Antibody Fv design against an ArsR family regulatory protein

The target is a bacterial regulatory protein of the ArsR family, from Pseudomonadota: MSEKTTHPSVEEIELSAVLAALVDAKRRYIVQEFLKLEKGTERHCSAFNLNLSKATTSHHFRKLREAGLISQTDLGNRSVATLRYDDIEQRFPGLLALIANEDNDGVTS

The starting Fv, with heavy chain (HC) and light chain (LC) each numbered sequentially: VH: QVQLKESGPGILQPSQTLSLTCSFSGFSLATDVGGVSWIRQPSGKGLEWLAHIWLSDNTNYNPSLKSRLKISKDTSNNQVFLKITSVDTADTATYYCVQEHYEYWGQGTSVTVSS VL: DIVLTQSPGSLAVSLGQRATISCRASESVSGLPVPYLHWYQQKPGQPPKLLIYRASNRESGIPDRFSGSGSRTDFTLTINPVEADDVATYYCQQSHERPPTFGAGTKLEIK

Structure prediction before any mutation:
């Protein structure tokens, strides 16, 4: 049995960890993509055009997961992520709107 | 480039099962996007969302139609399927498959349920 | 289900003038900080085309004469100036909650 991917509970989500995860512009772009048209969007980590190595991309997703911004689910031969929208909004109202409205045009390509 | 194409029976009779196929290219349900929806539009009328299937194989259905709908996928062949059981004339519409973000739509396939 | 009510049902506007289309939601779609209200254009024989997402953001390739505004339950699509190519039916759509729903549409014509 594969090791369970760890996520903080809603109560364990700390502002300092969330802010630290969001310092990086590529991680903010990932969150923006989850917010575009529907809050429940599922994405594979390769679905983002980040021009990064697989290891660096995995690092970014791990940082987001450990901070409580995303939930990752192992499906055997692939992993899918979703934004923990309701949890973050419960803990830090208005934070996701700031991220959604940021101009991040320089992050891709 | 992203393309979706619907196919279906064109014409069928009441009480039959409508089977629709969405074939797509330019993206992969296994790795690239989170899912596909089916949306229908009766001639000259508005749009009605029917169902969605996610990367995780989770499904969502329009509650008013849920008992009659089944969505499924074949990831290796880039296909998504919708079945609607016990059709009647109210099911006559153009049926679209749509990439998750509703940015890319198929051209639609016309389905007529004639008595 | 969130019901979206569009007004007017049809609209005739002279070339070069402003067209304004309203969409009212039966429940707030901005009770969350991100308003999941979108606008589509549909020409006869074609699928809908996304114009504006999250109330006010223009989709790539959409001319800046299309703009959106509003919050909570009241949203507006503005086309200014109206051009001949804008003859179409316009729909609002919410993805705030499932099932996603559409307005009944507004036909725009040139008078």

Every structure and binding effect here is a computational prediction, not a measurement.

Round 1 mutates LC Pro33 to Ile and LC Ser95 to Tyr. The proline rests against target Ala97, and the serine hydrogen bonds to the backbone of target Leu37. On this prediction, the pair would make binding stronger, and it becomes the baseline. The pose shifts, with LC Ile33 lying against target Gln32, Leu35, Lys36 and Ala100 and LC Tyr95 against target Glu38. LC Leu32 and Val34 also pick up target Leu35 and Lys36, respectively. Broader nonpolar contact with the target's helices is a plausible reason, though neither mutation is tested alone.

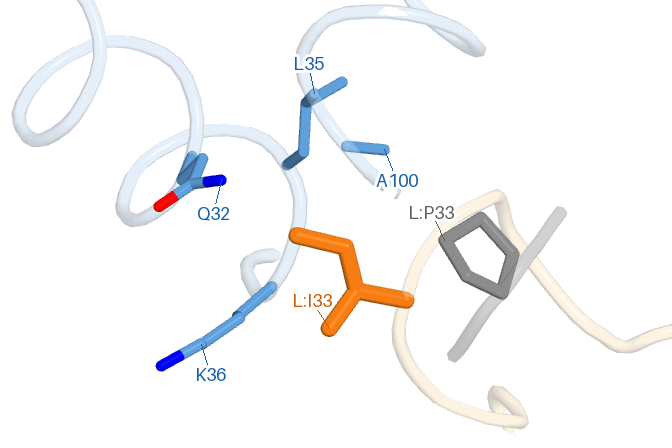
LC Pro33 to Ile near target Gln32, Leu35, Lys36 and Ala100, with the old side chain gray, the new one orange and target residues blue. Here and below, any dashes link polar atoms that lie close in one sampled model; the text counts only contacts that most of the models share.

Round 2 changes HC Trp54 to Leu and HC Ser56 to Ile. The tryptophan covers target Gly40, Thr41 and Glu42, while the serine makes two hydrogen bonds to Glu42 and touches target Thr73. There is reason to expect that these mutations make binding much weaker. No reliable pose emerges. Losing a broad ring, a hydroxyl or both may loosen the hold on this target loop.

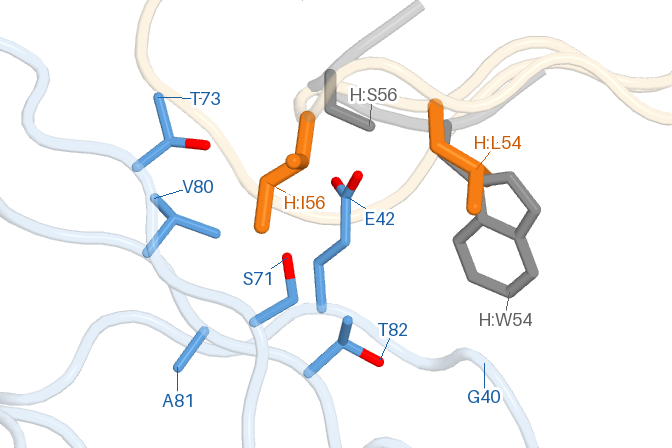
HC Trp54 to Leu and HC Ser56 to Ile near target Gly40, Glu42, Thr73 and Val80.

Round 3 combines HC Leu55 to Phe, LC Leu32 to Arg, LC Arg54 to Leu and LC Tyr95 to Gln. HC Leu55 touches target Leu75 and bonds through its backbone to target Glu42. LC Leu32 sits among target Leu35, Tyr85, Leu96, Ala97 and Ala100, LC Arg54 grazes target Lys36, and LC Tyr95 meets target Glu38. The set probably leaves the Fv binding far less tightly, by prediction, and its placement is uncertain. Putting arginine's charge into a hydrophobic patch is one suspect among the four changes.

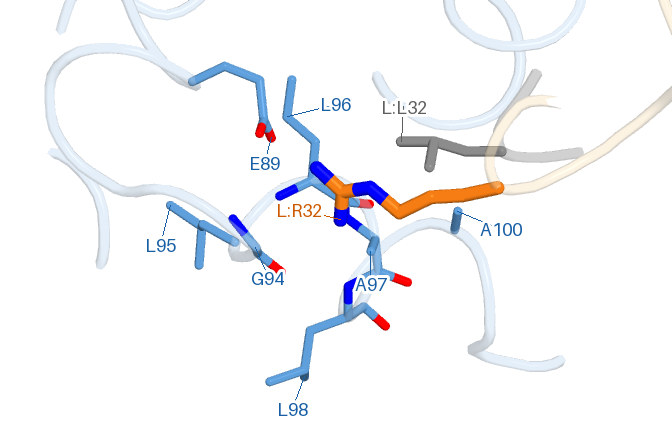
LC Leu32 to Arg near target Leu96, Ala97 and Ala100.

Round 4 mutates only HC Ser56 to Lys, replacing the serine that bonds to target Glu42 beside Thr73. Introduced into the baseline, the lysine produces a large predicted loss in binding. The complex has no dependable pose. Although lysine complements glutamate in charge, this spot seems to need a small side chain that can hydrogen bond at short range.

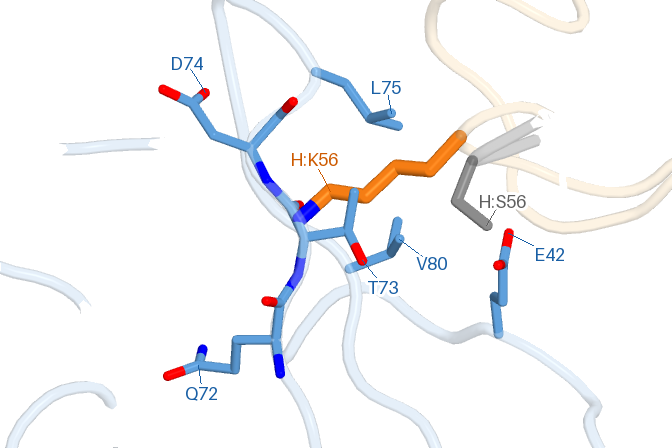
HC Ser56 to Lys near target Glu42, Thr73, Leu75 and Val80.

Round 5 takes HC His101 to Arg and LC Val34 to Arg. The histidine hydrogen bonds to target Thr41, and the valine leans on target Lys36. For this variant, predicted affinity falls sharply relative to the baseline. No convincing pose is found. Both arginines add positive charge near a stretch carrying target Lys36 and Arg43, so repulsion or crowding could be responsible.

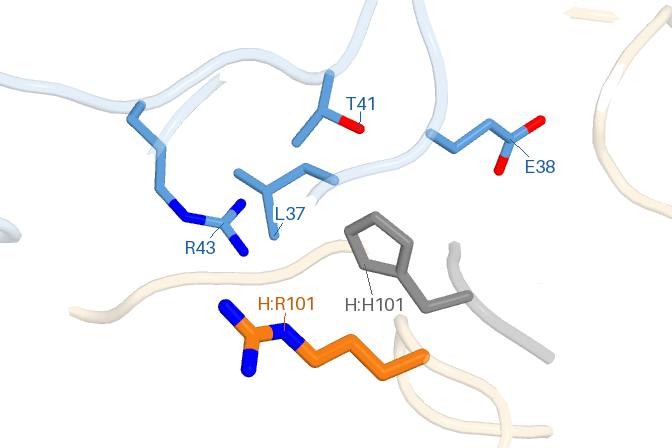
HC His101 to Arg near target Leu37, Glu38, Thr41 and Arg43.

Round 6 pairs HC Leu55 to Tyr with LC Tyr95 to Lys. The leucine contacts target Leu75 and Glu42, and the tyrosine lies against target Glu38. On this prediction, the two would make binding weaker. HC Tyr55 still reaches Leu75 but lacks the backbone bond to Glu42. LC Lys95 forms a salt bridge with Glu38, and LC Glu97 forms another with target Lys39. Exposed ion pairs often add little, and these may not offset a poorer fit at either mutated site.

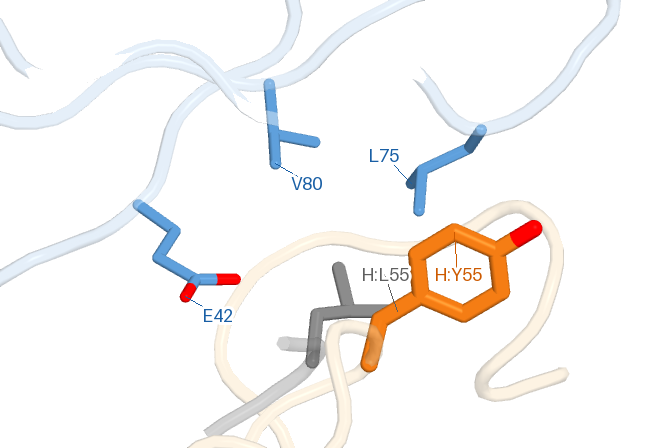
HC Leu55 to Tyr near target Glu42, Leu75 and Val80.

Round 7 changes HC Asn58 to Asp and LC Tyr95 to Ile. The asparagine just brushes target Glu42, while the tyrosine contacts target Glu38. There is reason to expect that this makes binding much weaker. HC Asp58 brings a negative charge close to Glu42, and LC Ile95 hardly reaches Glu38. Repulsion and lost contact may both contribute, despite a new salt bridge from LC Arg98 to Glu38.

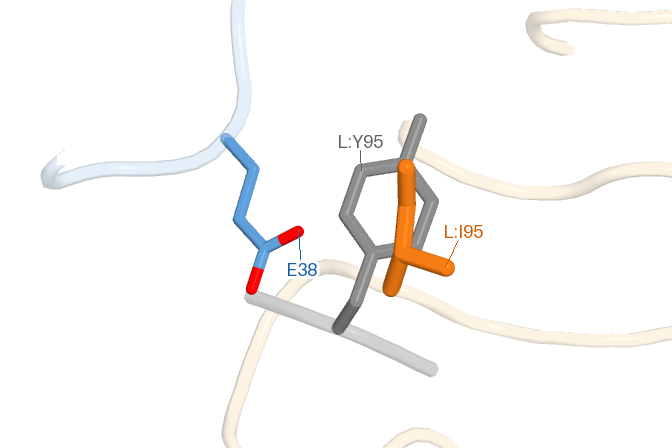
LC Tyr95 to Ile near target Glu38.

Round 8 mutates HC Thr31 to Val, HC Leu55 to Lys, HC Asn58 to Asp and LC Leu32 to Val. HC Thr31 has a backbone hydrogen bond with target Arg78, HC Leu55 contacts target Leu75 and Glu42, HC Asn58 skims Glu42, and LC Leu32 fills the hydrophobic patch around target Leu96. The computed result is an Fv that probably binds far less tightly. Its pose is unresolved. The aspartate may again repel Glu42, and valine may be too short for the patch, but the causes cannot be separated.

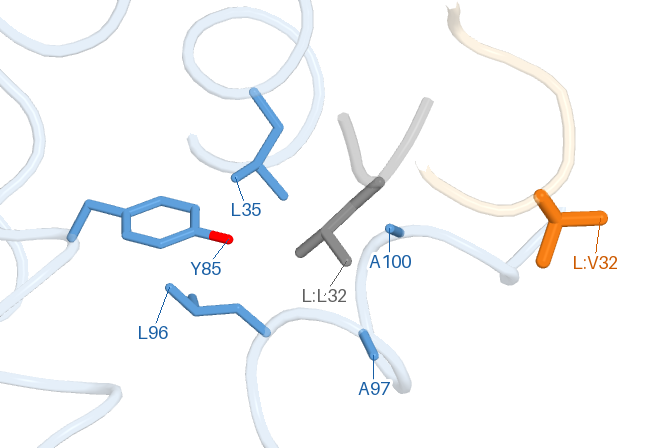
LC Leu32 to Val near target Leu35, Tyr85, Leu96, Ala97 and Ala100.

Round 9 mutates LC Tyr36 to Phe. The tyrosine touches target Leu37 and hydrogen bonds to the backbone of target Leu35 and Leu37. Introduced into the baseline, the mutation produces a predicted gain in binding, and it is carried forward. LC Phe36 sits against target Lys36 and Leu37. Elsewhere, HC Val33 meets target Arg43 and LC Arg98 pairs with target Glu38. The hydroxyl's bonds apparently do not repay the cost of burying it, or the ring settles better without them.

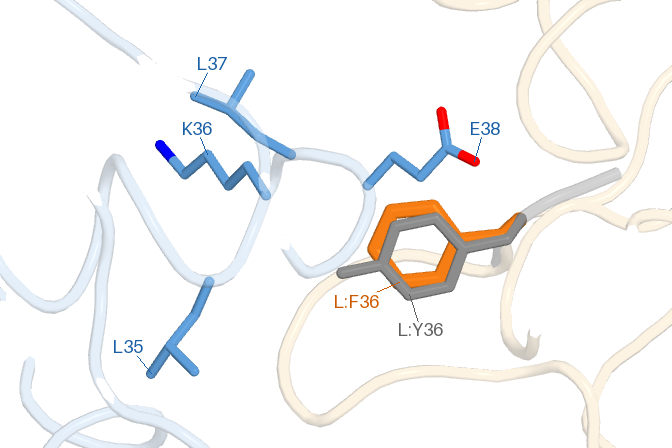
LC Tyr36 to Phe near target Leu35, Lys36, Leu37 and Glu38.

Round 10 combines HC Ser56 to Arg, HC Asn58 to Ile, HC Tyr102 to Asn and LC Leu32 to Val. The serine and asparagine both hydrogen bond to target Glu42, the tyrosine bonds to target Glu38, and the leucine occupies the hydrophobic patch. For this variant, predicted affinity drops steeply. It cannot be placed reliably. A long cation at HC 56 echoes round 4 and might suffice to explain the drop, though the other three mutations also disturb contacts.

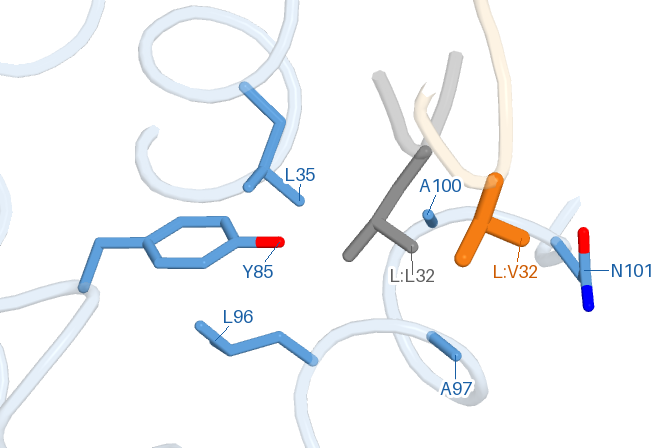
LC Leu32 to Val near target Leu35, Tyr85, Leu96, Ala97 and Ala100.

Round 11 changes HC Asn60 to Tyr, at a position with no consistent target contact. On this prediction, the mutation would make binding essentially no different, and the baseline stays. The tyrosine does not engage the target either. The salt bridge between LC Arg98 and target Glu38 disappears, suggesting that it contributes little.

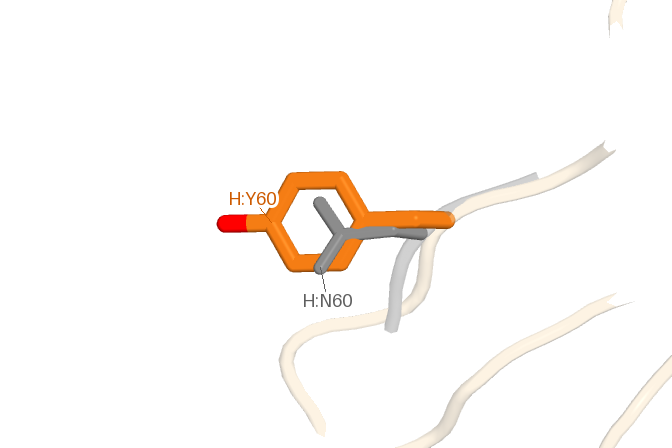
HC Asn60 to Tyr, with no target residue close enough to draw.

Round 12 mutates LC Glu59 to Ala, where the glutamate has no lasting contact with the target. There is reason to expect that binding becomes neither stronger nor weaker, and the mutation is not kept. The alanine is likewise out of contact, so the charge removed is probably too distant to matter.

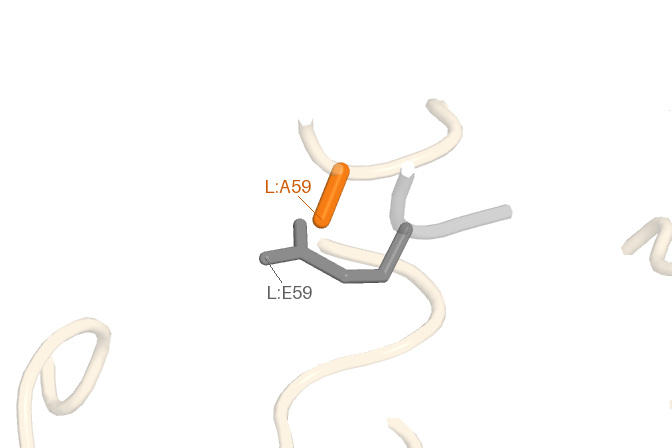
LC Glu59 to Ala, with no target residue close enough to draw.

Round 13 brings together HC Asn58 to Ser, HC Glu103 to Asp, LC Ser30 to Asp and LC Tyr95 to Ser. HC Asn58 hydrogen bonds to target Glu42 and LC Tyr95 lies against target Glu38, while the other two make no regular contact. The set probably leaves the Fv binding more tightly, as modelled, and it becomes the baseline.

The restored LC Ser95 hydrogen bonds to Glu38, HC Ser58 only grazes Glu42, and neither aspartate engages the target. HC Thr31 and Leu55 gain contacts with target His44, and HC His101 bonds to target Arg43. Meanwhile HC Val33 leaves Arg43, and HC Tyr102 and LC Arg98 lose their bonds to Glu38. The gain may come from this resettling and cannot be assigned to one mutation.

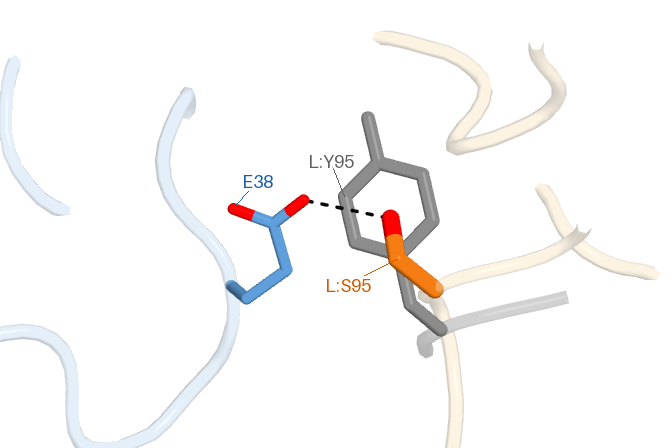
LC Tyr95 to Ser near target Glu38.

Round 14 returns HC Ser58 to Asn, replacing a serine that scarcely reaches target Glu42. Introduced into the baseline, it produces no net change in predicted binding, so the serine stays. The asparagine regains its hydrogen bond to Glu42. HC Leu55, however, trades its backbone bond to Glu42 and its contacts with target His44 and Val80 for one with target Leu75. These changes may cancel, and HC Ser58 is unlikely to explain round 13 by itself.

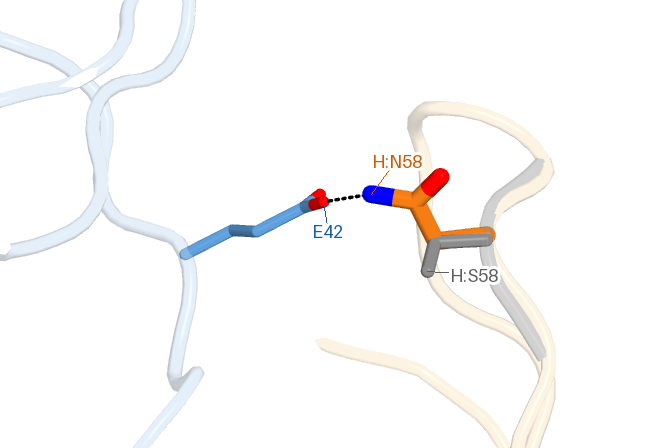
HC Ser58 to Asn near target Glu42.

Round 15 takes HC Asp32 to Asn and HC Ser56 to Tyr. The aspartate has a backbone hydrogen bond with target His44, and the serine holds target Glu42 beside Thr73. For this variant, predicted affinity falls far below the baseline. The pose shifts, and HC Tyr56 gives up Glu42 to touch target Leu75 and Val80 and bond to target Arg78. HC Asn32 loses contact, and HC Thr31, Trp54 and Leu55 lose their links to target His44, Gly40 and Glu42, respectively. The bulky ring may displace the heavy chain, consistent with the other large residues tried at HC 56.

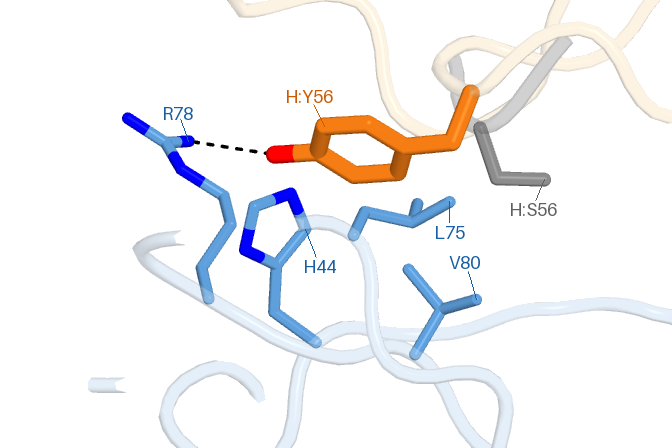
HC Ser56 to Tyr near target His44, Leu75, Arg78 and Val80.

Round 16 combines HC Asp32 to Asn, HC Val33 to Leu, HC Ser58 to Asn and LC Phe36 to Leu. HC Asp32 bonds to target His44, HC Val33 has no stable contact, HC Ser58 skims target Glu42, and LC Phe36 covers target Lys36, Leu37 and Glu38. On this prediction, the four would make binding much weaker.

LC Leu36 hardly reaches Lys36 and Leu37, and HC Asn32 and Leu33 make no consistent contact. HC Asn58 bonds to Glu42, but the bonds from HC Leu55 to Glu42 and LC Ser95 to Glu38 are lost. Since HC Ser58 to Asn is neutral alone, the missing ring and the lost His44 bond are likelier causes.

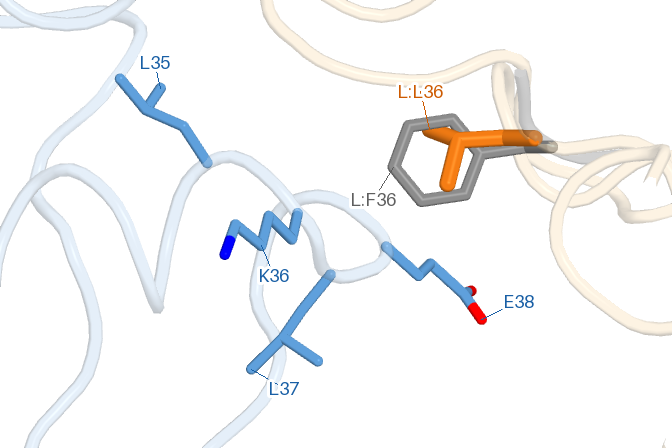
LC Phe36 to Leu near target Leu35, Lys36, Leu37 and Glu38.

Round 17 mutates HC Ala30 to Val, HC Trp54 to Asp, HC Leu55 to Thr and HC Ser58 to Gly. The alanine brushes target His44 and Leu75, and the tryptophan spans target Gly40 to Glu42. The leucine contacts target Glu42, His44 and Val80, and the serine grazes Glu42. There is reason to expect that the set makes binding weaker.

HC Asp54 touches only Glu42, placing like charges together. HC Thr55 contacts Leu75, HC Val30 just reaches it, and HC Gly58 makes no regular contact. Exchanging a broad ring for a repelling charge is a plausible contributor.

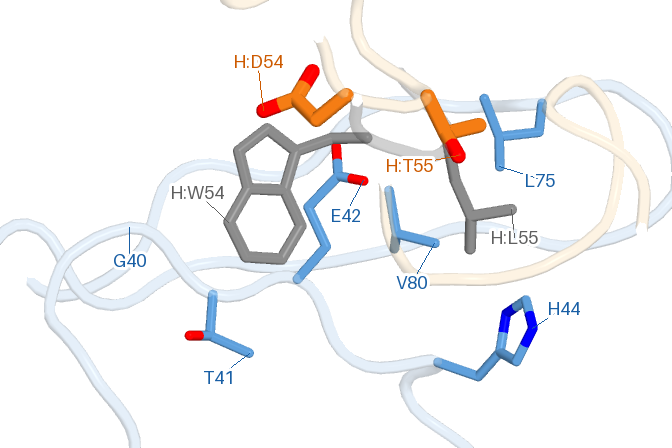
HC Trp54 to Asp and HC Leu55 to Thr near target Gly40, Thr41, Glu42, His44, Leu75 and Val80.

The best design is the round 13 baseline, with a confidently modelled interface and far stronger predicted binding than the start. It carries HC Asn58 to Ser, HC Glu103 to Asp, LC Ser30 to Asp, LC Pro33 to Ile and LC Tyr36 to Phe: VH: QVQLKESGPGILQPSQTLSLTCSFSGFSLATDVGGVSWIRQPSGKGLEWLAHIWLSDSTNYNPSLKSRLKISKDTSNNQVFLKITSVDTADTATYYCVQEHYDYWGQGTSVTVSS VL: DIVLTQSPGSLAVSLGQRATISCRASESVDGLIVPFLHWYQQKPGQPPKLLIYRASNRESGIPDRFSGSGSRTDFTLTINPVEADDVATYYCQQSHERPPTFGAGTKLEIK

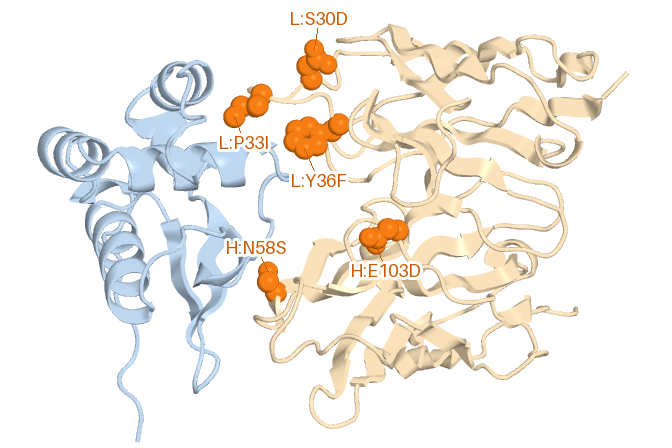
The final complex, with the target pale blue, the Fv pale orange and side chains that differ from the start as orange spheres.

Against this target, the predictions favor nonpolar light chain contacts. LC Leu32 and Ile33 cover the helical patch around target Leu35, Tyr85, Leu96, Ala97 and Ala100, while LC Val34 meets target Lys36. LC 36 does best with an aromatic ring lacking a hydroxyl, set against target Lys36 to Glu38.

On the heavy chain, they favor the broad ring of HC Trp54 over target Gly40 to Glu42, leucine at HC 55 and, most clearly, a small hydrogen-bonding serine at HC 56 facing target Glu42. HC 58 accepts serine or asparagine. The best design also has HC Thr31 and Asp32 bonding to target His44, HC Glu100 and His101 engaging target Arg43, and LC Ser95 bonding to target Glu38.

The predictions argue against long or bulky residues at HC 56. With less certainty, because the mutations come in groups, they also disfavor acidic residues at HC 54 or 58 near target Glu42, a charged or shorter residue at LC 32, and arginine at HC 101 or LC 34. An extra salt bridge or hydrogen bond does not by itself signal better predicted binding.